# Side-chain changes at a nanobody interface with a Streptomyces SsgA family regulator

The starting design is a 115-residue nanobody (VHH) modelled against an SsgA family sporulation and cell division regulator from Streptomyces. All structures and binding outcomes described here are computational predictions, and none has been measured experimentally.

Target sequence: MATFSDGSLPDQRSTTRRVIAHQVREDTRIPVTTTLRYDSRDPYAVGFVFHVAPGADVVWYVDRGMLHAGVDAPAGTGDVRVSPSPGGEVLLDLDRDGHRALIAVDRGPLVKLLRKSYALVPLGGESAHLDWTAVTDALAS

Starting nanobody sequence: QLQLVESGGGLVQAGGSMRLSCAASRNIYLYVRGWHRQAPGKQRELVAKIVIDDTDYADSVKGRFTISRDNTKNTVYLQMNSLKVEDTAVYYCAALRLSDFDLYWGQGTQVTVSS

Computed backbone of the complex, before any changes:
Amino acid sequence: MATFSDGSLPDQRSTTRRVIAHQVREDTRIPVTTTLRYDSRDPYAVGFVFHVAPGADVVWYVDRGMLHAGVDAPAGTGDVRVSPSPGGEVLLDLDRDGHRALIAVDRGPLVKLLRKSYALVPLGGESAHLDWTAVTDALAS
Amino acid sequence: QLQLVESGGGLVQAGGSMRLSCAASRNIYLYVRGWHRQAPGKQRELVAKIVIDDTDYADSVKGRFTISRDNTKNTVYLQMNSLKVEDTAVYYCAALRLSDFDLYWGQGTQVTVSS
Repeated sequence: MATFSDGSLPDQRSTTRRVIAHQVREDTRIPVTTTLRYDSRDPYAVGFVFHVAPGADVVWYVDRGMLHAGVDAPAGTGDVRVSPSPGGEVLLDLDRDGHRALIAVDRGPLVKLLRKSYALVPLGGESAHLDWTAVTDALAS
Repeated sequence: QLQLVESGGGLVQAGGSMRLSCAASRNIYLYVRGWHRQAPGKQRELVAKIVIDDTDYADSVKGRFTISRDNTKNTVYLQMNSLKVEDTAVYYCAALRLSDFDLYWGQGTQVTVSS
């Protein structure tokens, strides 16, 4: 999907933020360059693009509402859990097909990304920003 | 690959109730999930959809059908009450990923409503 601005106009539909996250293991912390992404056309989700190797991205979509809650208190169930940790980090506990990863992300940059996303789509206002005709048409096809 | 498996269909008398389940092979909380049905000789129609807790229904089932979910089990449900003979169809679960509109279907479960 093309952006809705040319090179001279701001992108009004998305925001991104590049951070260094850490995969936490029992005795190591492995830095992973990570892009945080929010796009108002997928208004419920925050994307975490983990740049694990050149040409090898691992992408997780996490519920924005869960992240909003998870920065201050444990949130989520099942495959994705989000919780604060001492020292100003937020832990993502991600499980895909039995492959579990614990990822630490600094709270400050995550909160800043979330706040920019609220300017695009208010928290709780996500349904009003979906093109429900397009969703319904896709489901009917 | 995401897989969807419907269960819970069968034979029920008019006026009765039935609950369908759709189990997903992995977390689909952020997908739009839908129940569709196809009666013999008819086009497939969307009956109900849910994303997060936002739901919508076809007019023909409003007040009788309820879509719900249990994301700890990767499952979406369709509770069907006050069933009518015209509800007879194969019911399909669908999941739509909003980021790229990729669409996944189950194999369907037969619901037969007898008078």

Residues are numbered sequentially along each chain, without an antibody numbering scheme.

The binder spans two neighbouring surfaces. One is the target's helical C-terminal region, where Trp132, Ala134, Val135, Ala138 and Leu139 form a hydrophobic face covered by binder Val32, Leu46, Lys49, Val51, Leu96 and Phe101. Here binder His36 hydrogen-bonds to the backbone of target Leu139, and binder Lys49 to target Thr136.

The other surface consists of strands and loops. Binder Leu30, in CDR1, rests against target Tyr44, Ala45, Tyr61, Val62 and Asp63. Around it, CDR2 meets target Tyr44, CDR3 reaches target Asp42 and Tyr61, and the start of CDR1 lies beside target Asp79.

## CDR1 and CDR3 around the strands and helix

In trial 1, the complex formed by the binder bearing Y29A and S99D is predicted to be looser than that of the starting design, which remains the current lead. Binder Tyr29 originally lies against target Asp63, and binder Ser99 against target Tyr61, but the variant cannot be placed reliably. Losing the ring or bringing a carboxylate near target Asp42 could each be costly, and this trial does not separate them.

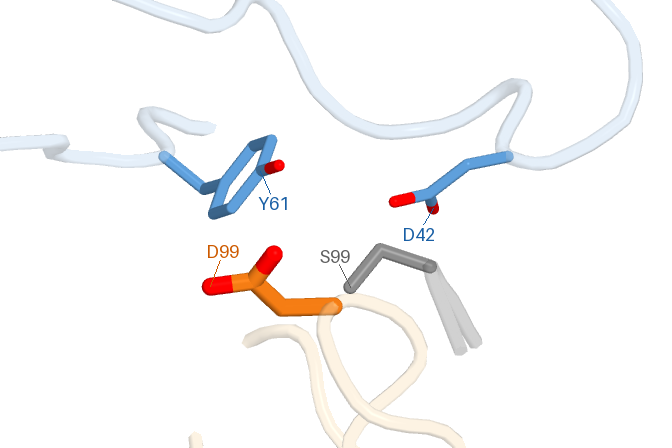
S99D near target Asp42 and Tyr61, with the variant laid onto the earlier pose, the old side chain in gray, the new one in orange and target residues in blue. Dashes in these pictures mark polar contacts in a single prediction; a bond that most other predictions lack is treated as absent in the text.

Should the binder carry N27Y, as in trial 2, its affinity is expected to fall. Binder Asn27 sits against target Asp79 and forms a backbone hydrogen bond with it. With tyrosine, no dependable binding geometry emerges. A large ring may be hard to accommodate beside this target loop, and the change is dropped.

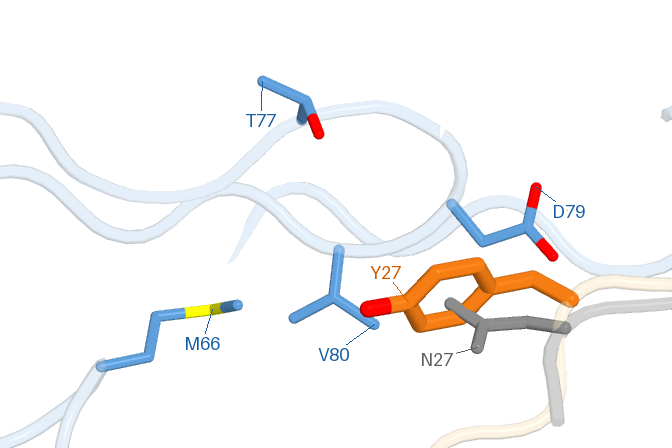
N27Y laid onto the earlier pose, with target Met66, Thr77, Asp79 and Val80.

Trial 3 assesses N27S with S99K, and the variant is predicted to bind about as strongly as the current lead. Binder Ser27 preserves both the packing and the backbone hydrogen bond with target Asp79, suggesting that the asparagine amide is dispensable. Binder Lys99 only grazes target Asp42 and Tyr61, whereas serine rests against the latter. Neither change is retained.

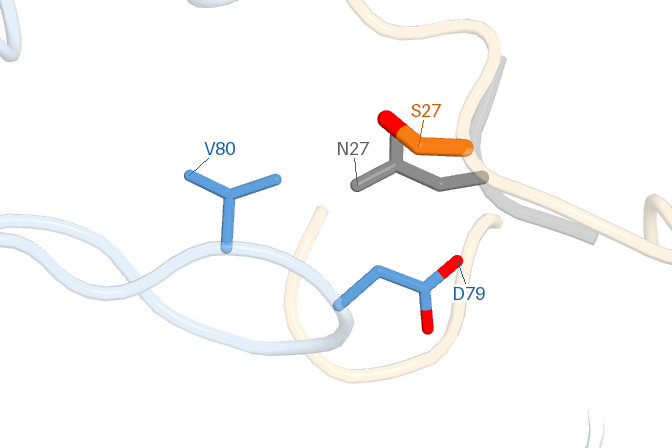
N27S beside target Asp79 and Val80.

The R26N and L96F substitutions of trial 4 together reduce predicted affinity. In the current lead, binder Arg26 is at the limit of contact with target Asp79 and Asp97, while binder Leu96 fits against target Val135, Ala138 and Leu139. The variant's placement is uncertain. Removing a positive charge near acidic residues and crowding the helix are both plausible causes, and the pair is set aside.

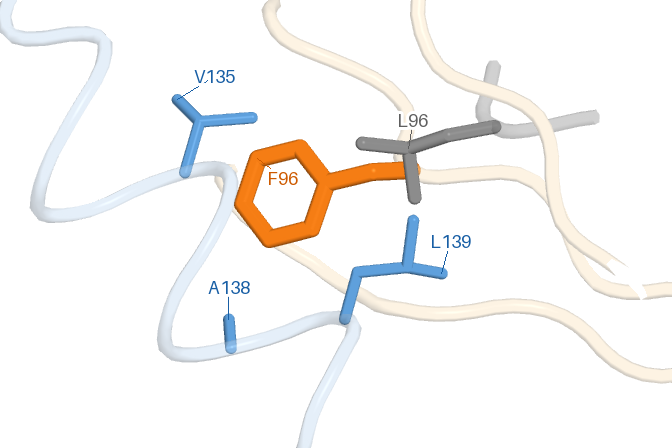
L96F with target Val135, Ala138 and Leu139.

## The acidic residues near target Tyr44

With L98R, in trial 5, the modelled complex is likely no tighter or looser than that of the current lead. Binder Leu98 touches target Asp42 and Leu130, and arginine exchanges this packing for a salt bridge to Asp42. The binder also shifts, so that its Arg26 and Tyr31 gain polar contacts with target Asp79 while its Leu30 leaves target Tyr44 and Ala45. The gains and losses appear to cancel, and leucine stays.

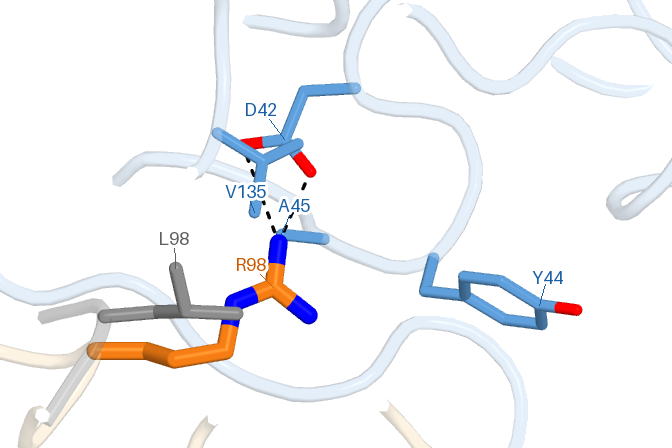
L98R with target Asp42, Tyr44, Ala45 and Val135, the earlier binder being laid onto the new pose.

When the binder carries I52R, in trial 6, its affinity is predicted to rise. Binder Ile52 lies against target Tyr44. Arginine keeps that contact and adds a salt bridge to target Asp63. Its long side chain can lie along an aromatic ring while presenting a charge to a carboxylate, which probably explains the benefit. I52R enters the current lead.

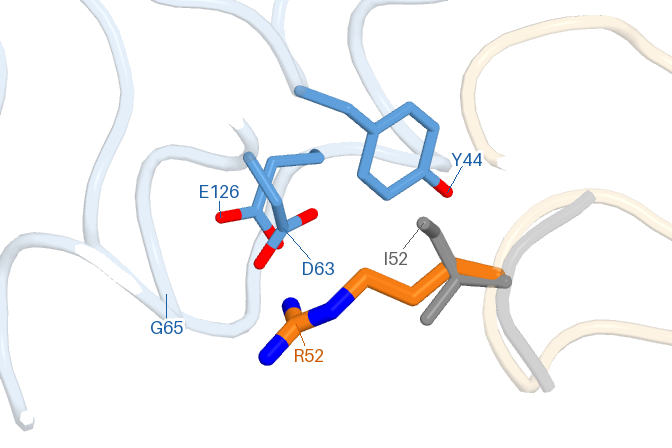
I52R with target Tyr44, Asp63, Gly65 and Glu126.

## The hydrophobic face of the C-terminal region

Trial 7 examines F101L with D102E, and computed binding is about as strong as for the current lead. Binder Phe101 covers target Ala134, Val135 and Ala138, whereas leucine reaches only Ala138. Neither acidic residue at binder position 102 makes a lasting target contact. The smaller hydrophobic footprint seems tolerated, but the changes are not carried forward.

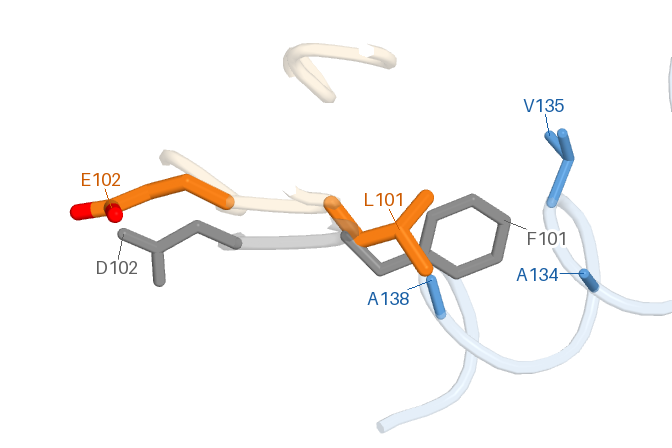
F101L and D102E with target Ala134, Val135 and Ala138.

In trial 8, the V32A and V51W substitutions enhance predicted affinity. Binder Val51 contacts target Tyr44 and Trp132, while tryptophan leaves Tyr44 and spreads across target Asp42, Pro43, Leu130, Trp132 and Val135. Binder Ala32 touches target Val135, as valine does. Broader hydrophobic coverage may help, and the smaller alanine may make room for it, although neither change can be credited alone. Both join I52R in the current lead.

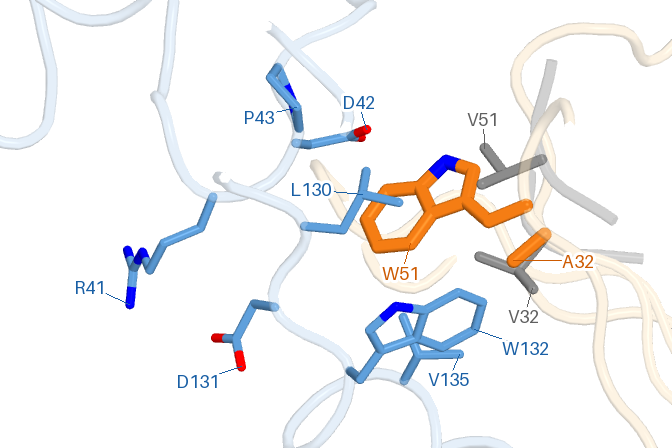
V51W and V32A with target residues including Asp42, Pro43, Leu130, Trp132 and Val135.

The complex with the binder bearing R33V, in trial 9, is predicted to be about as tight as that of the current lead. Binder Arg33 has no persistent partner on the target, and valine merely brushes target Leu139. This fits a position that contributes little directly to the interface, and the current lead is unchanged.

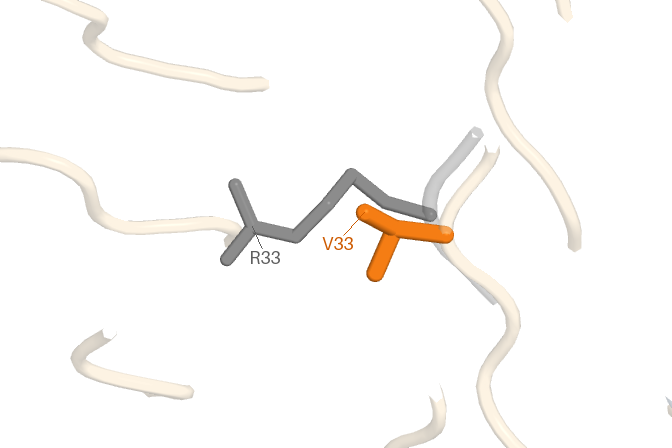
R33V, with no target residue near enough to be drawn.

## CDR1 and CDR3 across both target surfaces

Should the binder carry R26M, as in trial 10, its affinity is expected to fall sharply. In the current lead, binder Arg26 now forms a salt bridge with target Asp79 and lies against target Arg96, despite their like charges. The methionine variant has no reliable bound arrangement. Methionine offers length without charge, so attraction to the acidic loop probably outweighs repulsion from the nearby arginine. The binder keeps Arg26.

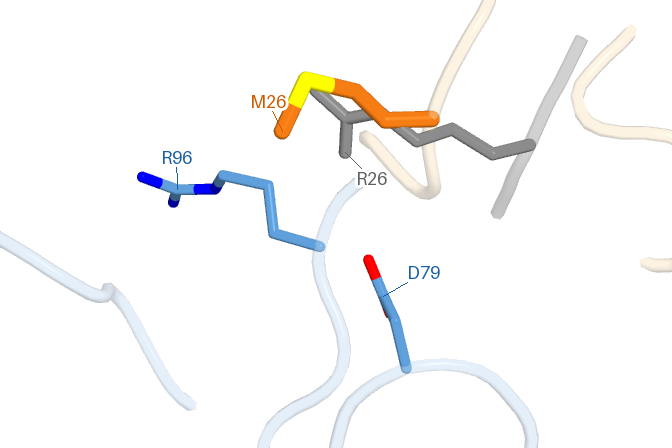
R26M with target Asp79 and Arg96.

Trial 11 assesses L96F alone, and the variant is predicted to bind less strongly than the current lead. Binder Leu96 contacts target Val135, Ala138 and Leu139. Phenylalanine loses Leu139, which binder Trp105 now touches, and packing also disappears between binder Leu46 and target Thr136 and between binder Trp51 and target Pro43. A flat ring seems to fit this helical surface less well than branched leucine, which is retained.

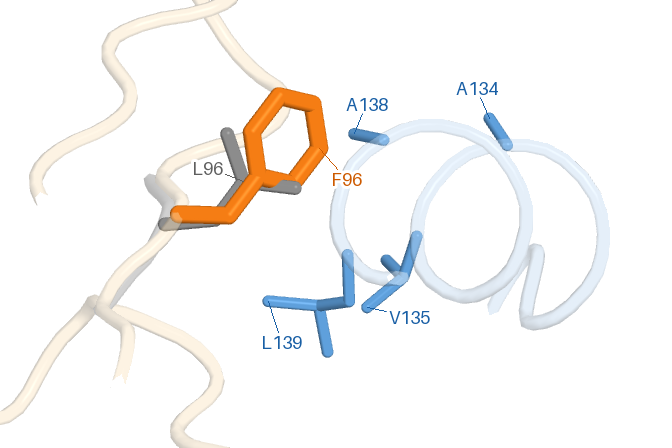
L96F with target Ala134, Val135, Ala138 and Leu139.

The D100T substitution in trial 12 greatly reduces predicted affinity. Binder Asp100 rests on target Tyr61, which threonine scarcely reaches. Binder Trp51 also loses target Asp42 and Val135, although binder Arg97 gains a salt bridge to Asp42. Aspartate may help shape CDR3, but the contacts do not fully explain so large a loss. The change is discarded.

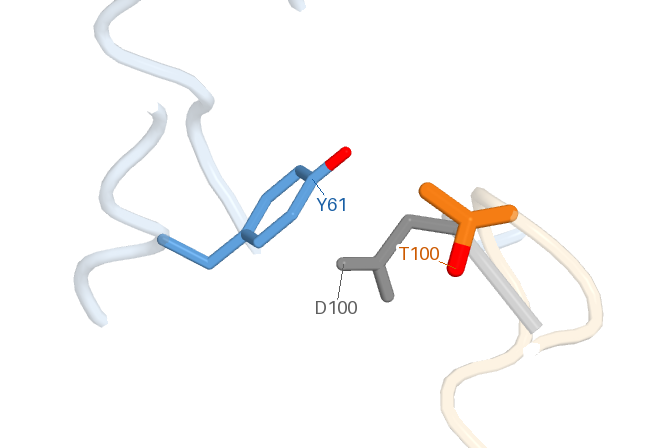
D100T beside target Tyr61.

In trial 13, the binder bearing Y29S and R33V is predicted to form a tighter complex than the current lead. Binder Tyr29 makes only glancing contact with target Asp63, and serine has no consistent partner. Neither residue at binder position 33 engages the target steadily. A close approach between binder Arg97 and target Arg96 disappears, but it also does so with R33V alone, which is neutral. That comparison points to Y29S, at least in this combination, though the contacts leave the reason unclear. Both changes are carried forward.

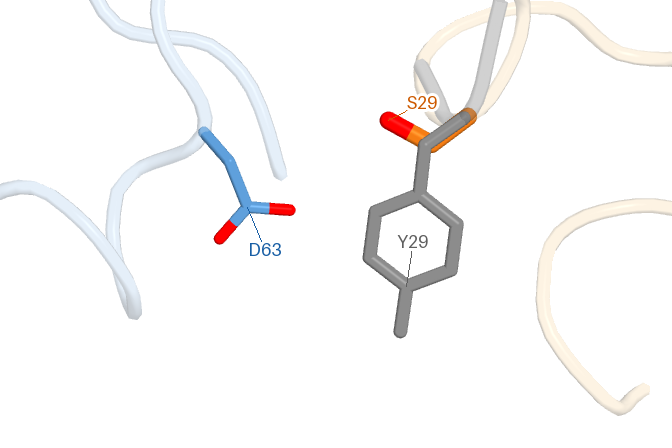
Y29S beside target Asp63.

## Packing around target Trp132, Val135 and Leu139

When the binder carries W51I, in trial 14, its computed affinity rises. Isoleucine gives up the tryptophan's contact with target Pro43 but keeps target Leu130, Trp132 and Val135. Binder Ser29 now hydrogen-bonds to target Asp63, and binder Arg44 to the backbone of target Ser141, while some packing elsewhere is lost. Isoleucine may cover the hydrophobic patch adequately while letting the binder settle more favorably. W51I joins the current lead.

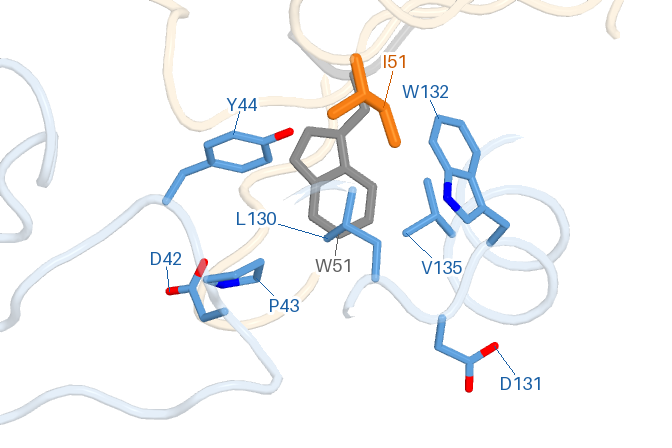
W51I with target residues including Pro43, Tyr44, Leu130, Trp132 and Val135.

Trial 15 examines L103Y, and the variant is predicted to bind far less strongly than the current lead. Binder Leu103 lightly touches target Ala138, Leu139 and Ser141. Tyrosine presses against Leu139 and hydrogen-bonds to its backbone, but binder Ser29 loses its bond to target Asp63 and binder Phe101 leaves target Val135. The larger residue may gain its local contacts at the expense of the wider fit, and it is not kept.

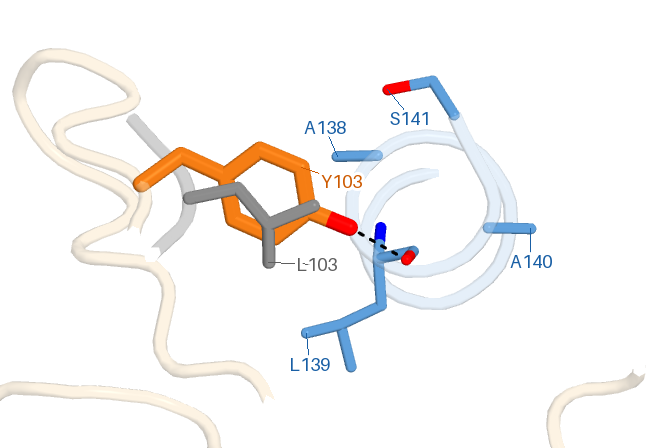
L103Y with target Ala138, Leu139, Ala140 and Ser141.

In trial 16, the A32L substitution greatly reduces predicted affinity. Binder Ala32 now only skims target Val135 and Leu139, whereas leucine contacts both, along with target Trp132. Binder Ile51 loses target Val135, binder Lys49 no longer lies against target Thr136, and the hydrogen bond from binder Ser29 to target Asp63 disappears. Leucine probably competes with its neighbours for space over the helix, so alanine stays.

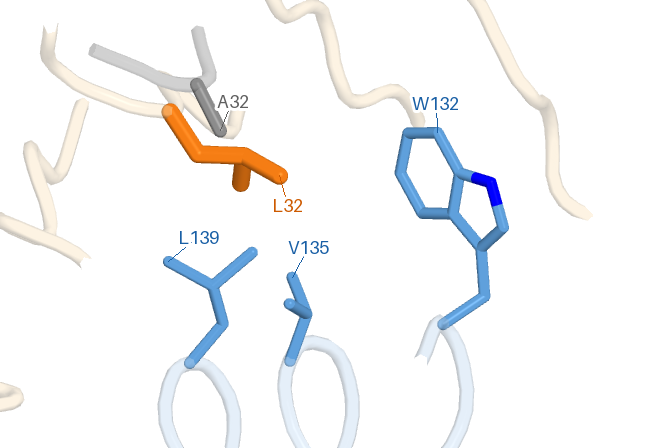
A32L with target Trp132, Val135 and Leu139.

## The interface as a whole

The best design overall is the variant from trial 14, which is predicted to bind far better than the starting design. It differs from the start by Y29S, V32A, R33V, V51I and I52R, and its interface is modelled with confidence.

Final nanobody sequence: QLQLVESGGGLVQAGGSMRLSCAASRNISLYAVGWHRQAPGKQRELVAKIIRDDTDYADSVKGRFTISRDNTKNTVYLQMNSLKVEDTAVYYCAALRLSDFDLYWGQGTQVTVSS

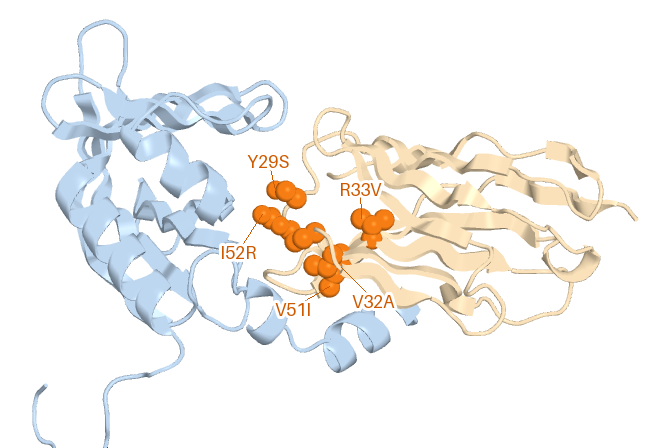
The whole final complex, with the target in pale blue, the binder in pale orange and side chains that differ from the start as orange spheres.

Over the target's C-terminal region, the predictions favor moderately sized hydrophobic side chains. Binder Ile51 covers target Leu130, Trp132 and Val135, and binder Leu96 covers target Val135, Ala138 and Leu139, with a small residue at binder position 32 apparently leaving room for this packing. Binder Phe101 extends the coverage, though leucine seems tolerated there. Hydrogen bonds from binder His36, Arg44 and Lys49 border the patch, but these positions are not varied.

On the strand and loop surface, the predictions favor a hydrophobic centre with polar and positive groups around it. Binder Leu30, also unvaried, supplies the central packing. Binder Arg52 pairs with target Asp63, to which the small, polar binder Ser29 also hydrogen-bonds. Binder Arg26 faces the acidic loops, pairing with target Asp97 in the final model, and aspartate is preferred over threonine at binder position 100.

The predictions disfavor removing the charge at binder position 26, placing aromatic rings at positions 27, 96 or 103, and enlarging position 32 to leucine. Against this target, they favor side chains that add contacts while preserving the fit of their neighbours.